The target is a beta-lactamase-inhibitor-like, PepSY-like domain-containing protein from Sutterella megalosphaeroides. Its site lies mostly on beta strands, where charged residues such as E45, K60 and D62 accompany the less polar L86, G87 and G103 and a stretch running from R111 to R117. The binder is a 65-residue minibinder. Nothing here was tested at the bench: structures and effects on binding alike are computed.

Target sequence: MADAVPEVVRAYVQTTFGDIPRIEWDFDEDTNTFEADFELAGDREVELRIRPDGTLFSAKEDVPASEIPEYVKAAALKEIPGARILGANKLTDRTGTVLWDVGLRATNNGRFYRNVRIPEQQLKR

Starting binder: FADYFLKEILPPEVLKKVREKLSKYSPDKNYTLPFSLIHDGKKYLFRFAFENGFETPTEIQIVEV

Structure prediction before any mutation:
């Protein structure tokens, strides 16, 4: 599979994430996309789905709790007060919409976990 | 999928079984997948959402068996 990945698809990863030493490639017949799976520093996994023409179909990126935007953390804790944020995934769907999928540990007994989806806010830079 | 915090809360064998289970489902349709499994005297109750090309956990509960 990896040997059949189009140059423009490989180029997307290099342009966006730099030189990645090991990428696990697959092809998803249901979406007609190449799936790239790799790790960034700190055991942070990235999953990309890229169309054969090199355009992004979707992305899922691990984000440690310390790098989650404060407004995202605040919104998540409003949903489940007193919870502990474990981390998040930054999701980009096929329409270009970006969502934060925040993982939370409930504090009531330590055995209940939830995810809360928080839309990326358009902010003045 | 949302695997960063799953590594923190699930034993490696449970996570492997979850990944195998999810690989049998297409992410191109919107639906919810509840399932459970038992490992080492504990029952894991999962709920995953498949939305917009993503499979993500929405709820995980762990109880003793």
């Amino acid at each position: 599979m990896a040997d059949a990945v189009p140059e423009v698809v490989r180029a997307y990863v290099q342009t966006t994430f730099g030189d990645i030493p090991r990428i696990e490639w697959d092809f998803d017949e249901d979406t007609n996309t190449f799936e790239a799976d790799f790790e960034l520093a700190g055991d942070r996994e990235v999953e990309l789905r890229i169309r054969p023409d090199g355009t992004l179909f979707s992305a899922k990126e691990d984000v440690p709790a310390s790098e989650i935007p404060e407004y995202v953390k605040a919104a998540a804790l409003k949903e489940i007060p007193g919870a502990r944020i474990l981390g998040a995934n930054k999701l980009t769907d096929r329409t270009g919409t970006v969502l934060w999928d925040v993982g939370l540990r409930a504090t009531n007994n330590g055995r209940f976990y939830r995810n809360v989806r928080i839309p990326e806010q358009q902010l003045k830079r | 999928f949302a695997d960063y915090f799953l590594k923190e809360i699930l034993p490696p064998e449970v996570l492997k079984k979850v990944r195998e289970k999810l690989s049998k489902y297409s992410p191109d349709k919107n639906y919810t997948l509840p399932f459970s499994l038992i490992h080492d005297g504990k029952k894991y109750l999962f709920r995953f959402a498949f939305e917009n090309g993503f499979e993500t956990p929405t709820e995980i509960q762990i109880v003793e068996v």

The first variant combines Y4M, in the binder's first helix, with I60H, in its third strand. Y4 rests against the target's D62 and P64, while I60 pairs with the backbone of target Y113 and touches its side chain. Predicted binding is far weaker, and no reliable placement emerges. Losing an aromatic ring or making the strand more polar could each be responsible.

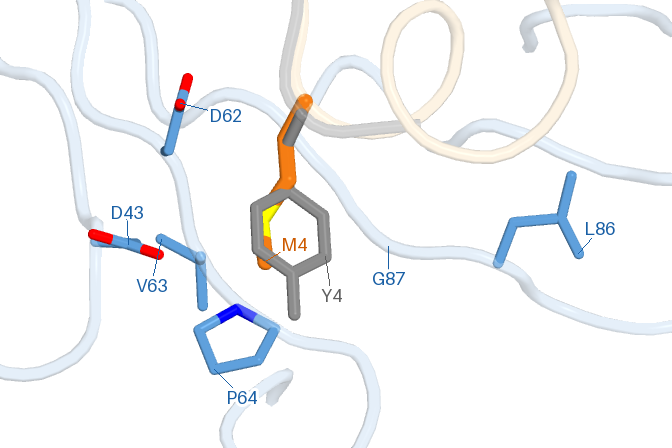
Y4M near target D62, V63 and P64, with the old side chain gray, the new one orange and target residues blue. In every panel, a dashed line is a polar contact in that particular model; only those that persist from model to model count as bonds in the text.

F1L and A2Y alter the binder's opening loop, where F1 makes a backbone hydrogen bond to target K60 and A2 only grazes K60, N89 and D101. The variant scores level with the start and is set aside. Y2 reaches target E45 while L1 loses the hydrogen bond, changes that may offset each other.

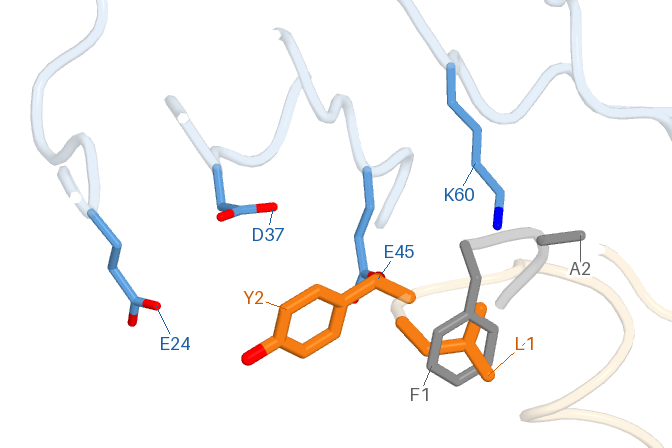
A2Y and F1L near target E45 and K60, with the old binder laid onto the new pose.

S26E replaces a loop serine hydrogen-bonded to target D30, and I60V shortens the side chain lying on target Y113. The result is a predicted loss, with no dependable pose. A glutamate could repel D30, and valine may cover Y113 less well.

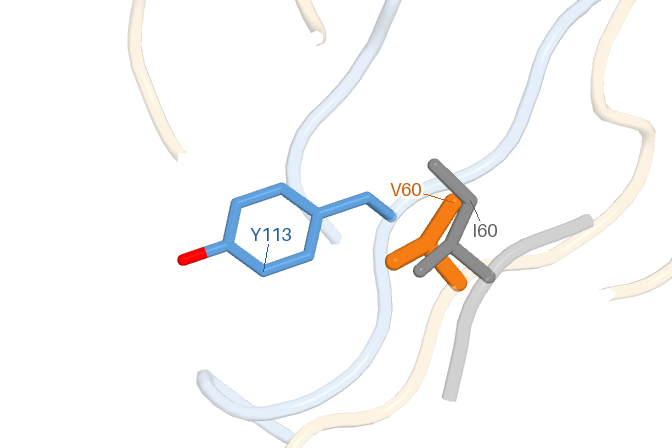
I60V beside target Y113.

E59R reverses a charge in the binder's third strand, where the glutamate lies against target F112 and R114. This variant scores above the start and becomes the best design so far. R59 itself merely brushes target N115, but the binder shifts. Its A2 meets D101, its Y4 gains contact with A88 and a backbone hydrogen bond to N89, and its F54 leaves L91, T92 and D93. The strand also changes register, so that binder I62 pairs with Y113 and E64 with R111. The benefit probably comes from this reseating.

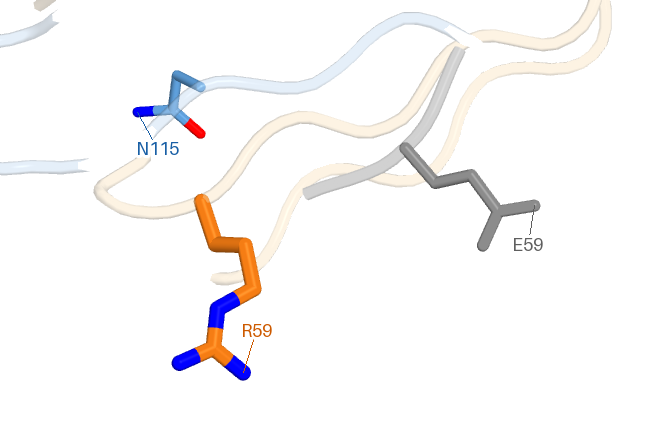
E59R near target N115, with the old binder laid onto the new pose.

E64R makes the same reversal farther along the strand, at a residue that touches target R111 and pairs with its backbone. It scores far below the best design so far, and the binder finds no convincing position. Repulsion between the two arginines is a likely cause.

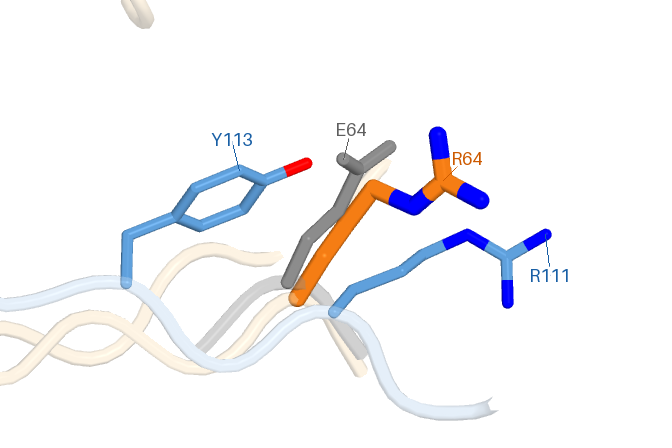
E64R near target R111 and Y113, with the variant laid onto the earlier design's pose.

F54E charges a loop residue that now has no lasting target contact, while I62V trims the strand residue that pairs with and leans on target Y113. A large predicted loss follows, leaving the pose uncertain. The contacts offer little explanation, though F54 might support the binder's own fold.

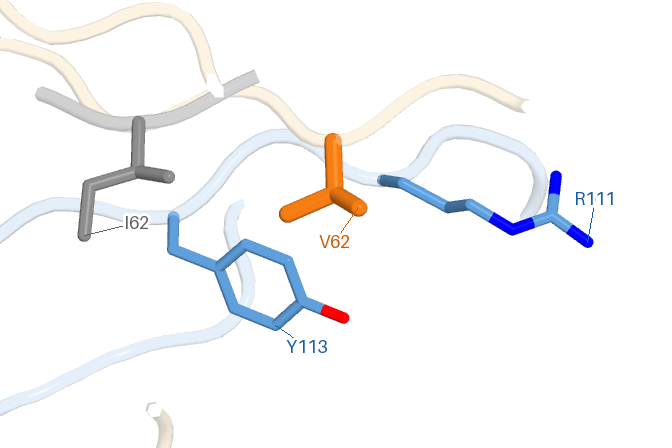
I62V near target R111 and Y113, with the variant laid onto the earlier design's pose.

Another variant pairs I62V with A2N, at the alanine touching target D101. Predicted binding is stronger, and both edits are carried forward. N2 hydrogen-bonds to D101, including its backbone, and contacts N89, while V62 keeps the hold on Y113. Binder D3 and Y4 lose their backbone bonds to N89, and Y4 leaves A88. The new polar contacts plausibly drive the gain. Valine is tolerated in this setting, which casts suspicion on F54E in the previous variant.

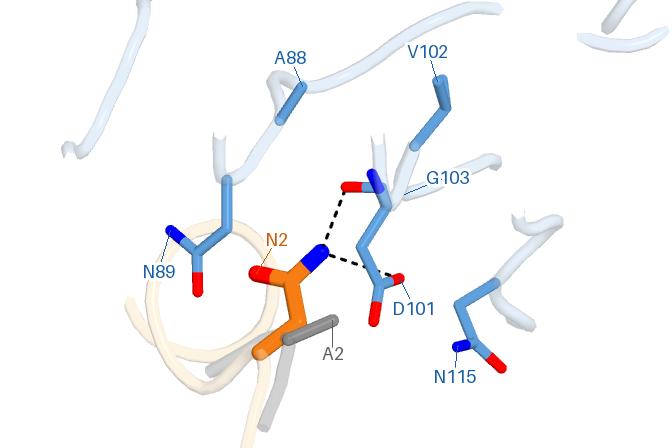
A2N among target N89, D101, G103 and N115.

Y4E and F5G remove neighboring rings from the first helix. Y4 covers target D62, V63, P64 and G87, and F5 covers L86, G103, R114 and N115. The variant scores far below the best design so far and has no trustworthy pose. Much packing surface is gone; in addition, glutamate may repel D62 and glycine may loosen the helix.

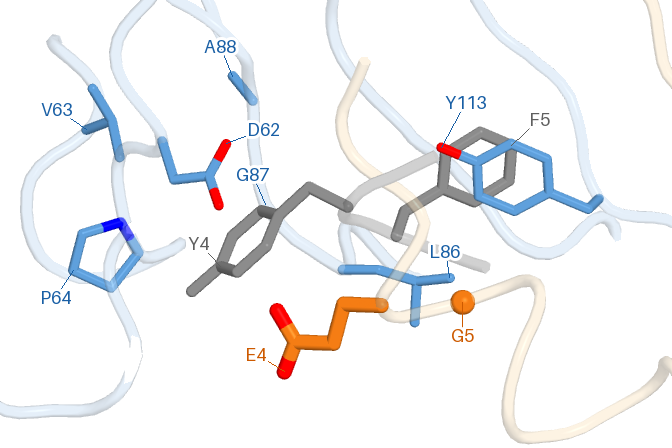
Y4E and F5G near target D62, P64, L86 and G87.

F5Y adds a hydroxyl to the ring lying over target L86 and G103, and E64I puts a hydrophobic side chain on the residue paired with target R111. Together they give a large predicted loss. I64 keeps the pairing and adds contact with R111 and Y113, but Y5 loses R114, binder I60 loses its packing against N115, and binder R59 comes near the like-charged R114. The hydroxyl may fit poorly, though the edits cannot be separated.

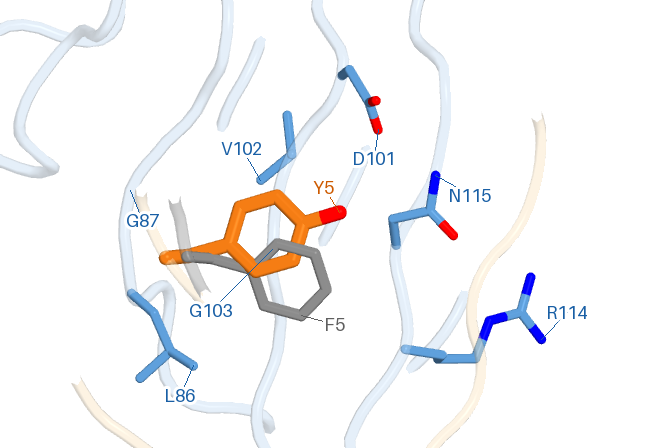
F5Y near target L86, G103, R114 and N115.

D3S, T56E and V63L come together. In the binder, D3 forms a salt bridge with target K60 but sits near the acidic D62, T56 has no persistent partner, and V63 touches target F112. Predicted binding is stronger, making this the best design so far. E56 takes over the salt bridge to K60, S3 barely reaches N89, and L63 spans R111 and F112. Binder N2 turns from N89 and the D101 backbone to bond with K60 and D62, F1 lets go of K60, and Y4 regains its bond to N89. Relieved repulsion and broader packing may both contribute.

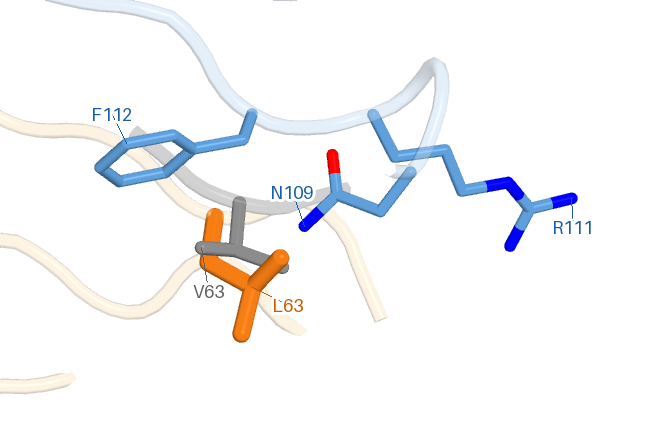
V63L near target N109, R111 and F112.

R59L and Q61E change the third strand, where R59 skims target N115 and Q61 lies on F112. Predicted binding is far weaker, with no well-defined pose. Removing R59 may undo the reseating, or a carboxylate may sit badly against the F112 ring.

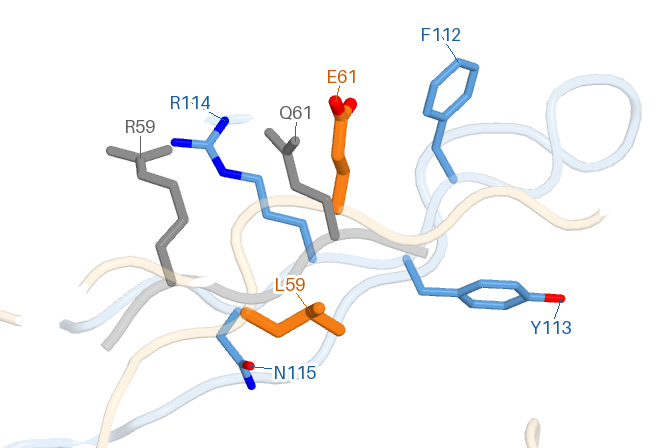
Q61E and R59L near target F112, Y113, R114 and N115.

E8Q neutralizes a helix residue with no regular target contact, and E64F places a ring on the residue paired with target R111. The pair brings a predicted gain and is kept. Q8 hydrogen-bonds to the backbone of target L86, while F64 retains the pairing and lies against R111 and Y113. Binder F5 now reaches Y113 as V62 loses its packing there. An aromatic face suits both arginine and tyrosine, but either edit could account for the gain.

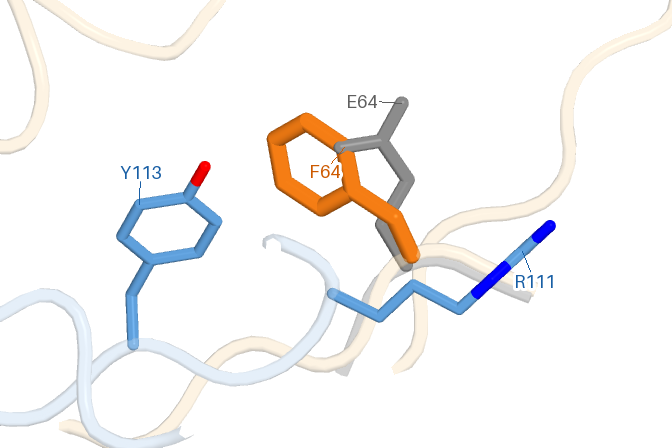
E64F beside target R111 and Y113.

Y4S shrinks a residue that now spreads over target D62, V63, P64, G87 and A88 and bonds through its backbone to N89. This single edit scores far below the best design so far. S4 keeps only D62, to which it hydrogen-bonds, and binder Q8 loses L86, although N2 picks up E45. A small polar group apparently cannot replace the ring's broad coverage.

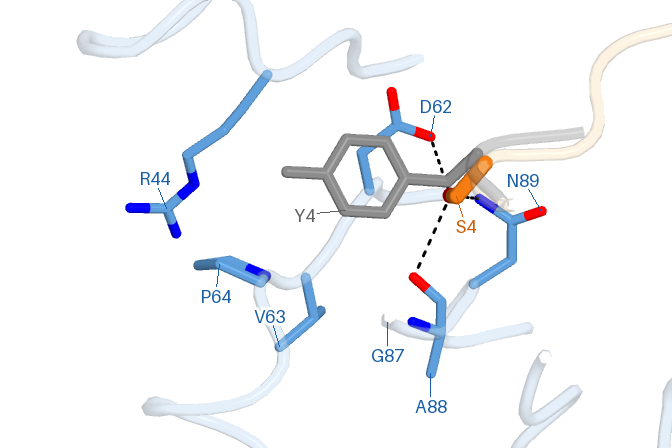
Y4S near target D62, V63, P64, G87 and A88.

Y4R, F5Q and F54E replace three rings with polar groups. Y4 covers the patch around target P64, F5 lies among L86, G103 and Y113 to N115, and F54 now touches R117. The predicted loss is large, and no credible complex forms. Long polar side chains seem poor substitutes for these rings, though their separate costs are unknown.

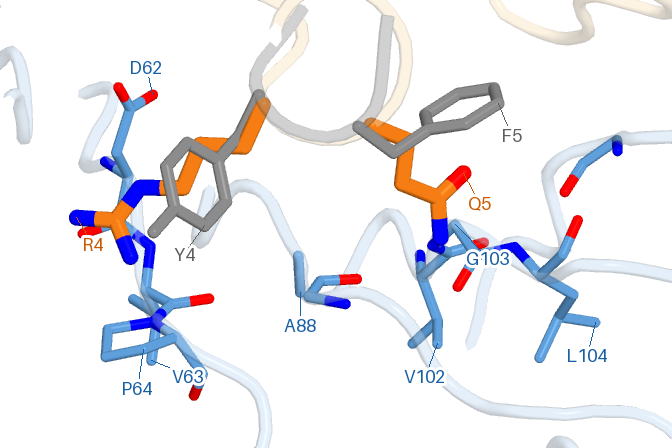
Y4R and F5Q near target D62, P64, G87 and G103, with the variant laid onto the earlier design's pose.

N2H, I9L and R59Y change a loop residue bonded to target K60 and D62, a helix residue touching Y113, and the strand residue grazing N115. Predicted binding is weaker. Yet H2 keeps its bonds and adds contact with E45, L9 still touches Y113, and Y59 meets R114. These contacts do not explain the loss.

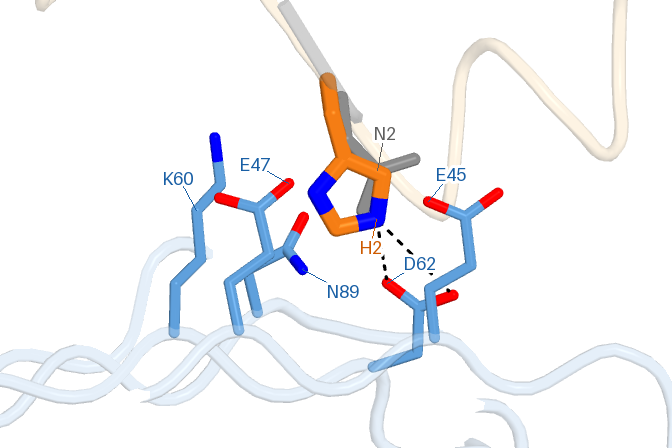
N2H among target E45, K60, D62 and N89.

Y4F removes only the hydroxyl from the ring covering target D62 to P64, G87 and A88. Predicted binding is essentially unchanged, and tyrosine stays. F4 keeps D62, V63, P64 and the backbone bond to N89, trading G87 and A88 for R44. The ring therefore seems to matter more than its hydroxyl.

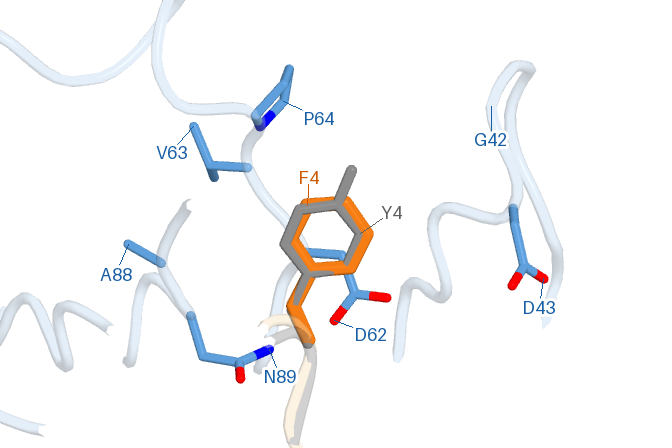
Y4F near target D62, V63, P64 and N89.

F5Y and I9L alter two helix residues that touch target Y113, with F5 also lying on L86, G103, R114 and N115. The variant scores far below the best design so far. L9 keeps its contact, but Y5 hydrogen-bonds to target D101 and leaves L86, Y113 and R114, while binder I60 again loses its packing against N115. The hydroxyl may draw the ring out of its seat. Both variants containing F5Y fare much worse, although neither tests it alone.

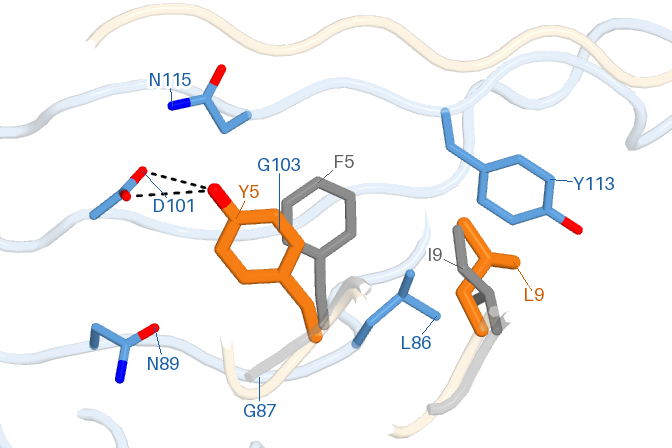
F5Y and I9L near target L86, D101, G103, Y113 and N115.

The best design overall carries A2N, D3S, E8Q, T56E, E59R, I62V, V63L and E64F. It scores far above the start, and its interface is predicted with confidence.

Final binder: FNSYFLKQILPPEVLKKVREKLSKYSPDKNYTLPFSLIHDGKKYLFRFAFENGFEEPTRIQVLFV

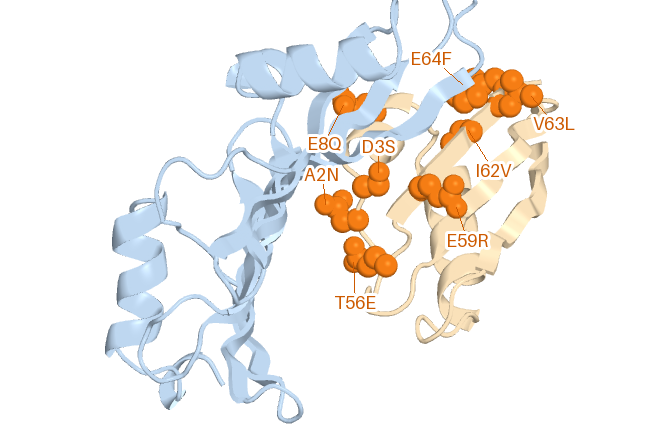
The final complex, with the target pale blue, the binder pale orange and side chains that differ from the start as orange spheres.

The predictions favor a binder that grips this target with an aromatic helix and a paired strand. Binder position 4 calls for a ring, tyrosine or phenylalanine, over target D62 to P64, and position 5 appears to prefer phenylalanine against L86, G103 and Y113. Along the strand, positions 60, 62 and 64 pair with the backbones of target N115, Y113 and R111. The favored design has hydrophobic side chains at all three and at 63, with a ring at 64, while arginine at 59 seems to help indirectly by changing the pose.

Around this core, the predictions favor neutral hydrogen-bonding residues at binder positions 2 and 8, and acids facing target K60 and R117, with binder K7 meeting the acidic E45 and D62. They argue most directly against a small polar residue at 4 and an arginine at 64, next to target R111. Tyrosine at 5 and glutamate at 54 also look unfavorable, though each was tried only alongside other edits.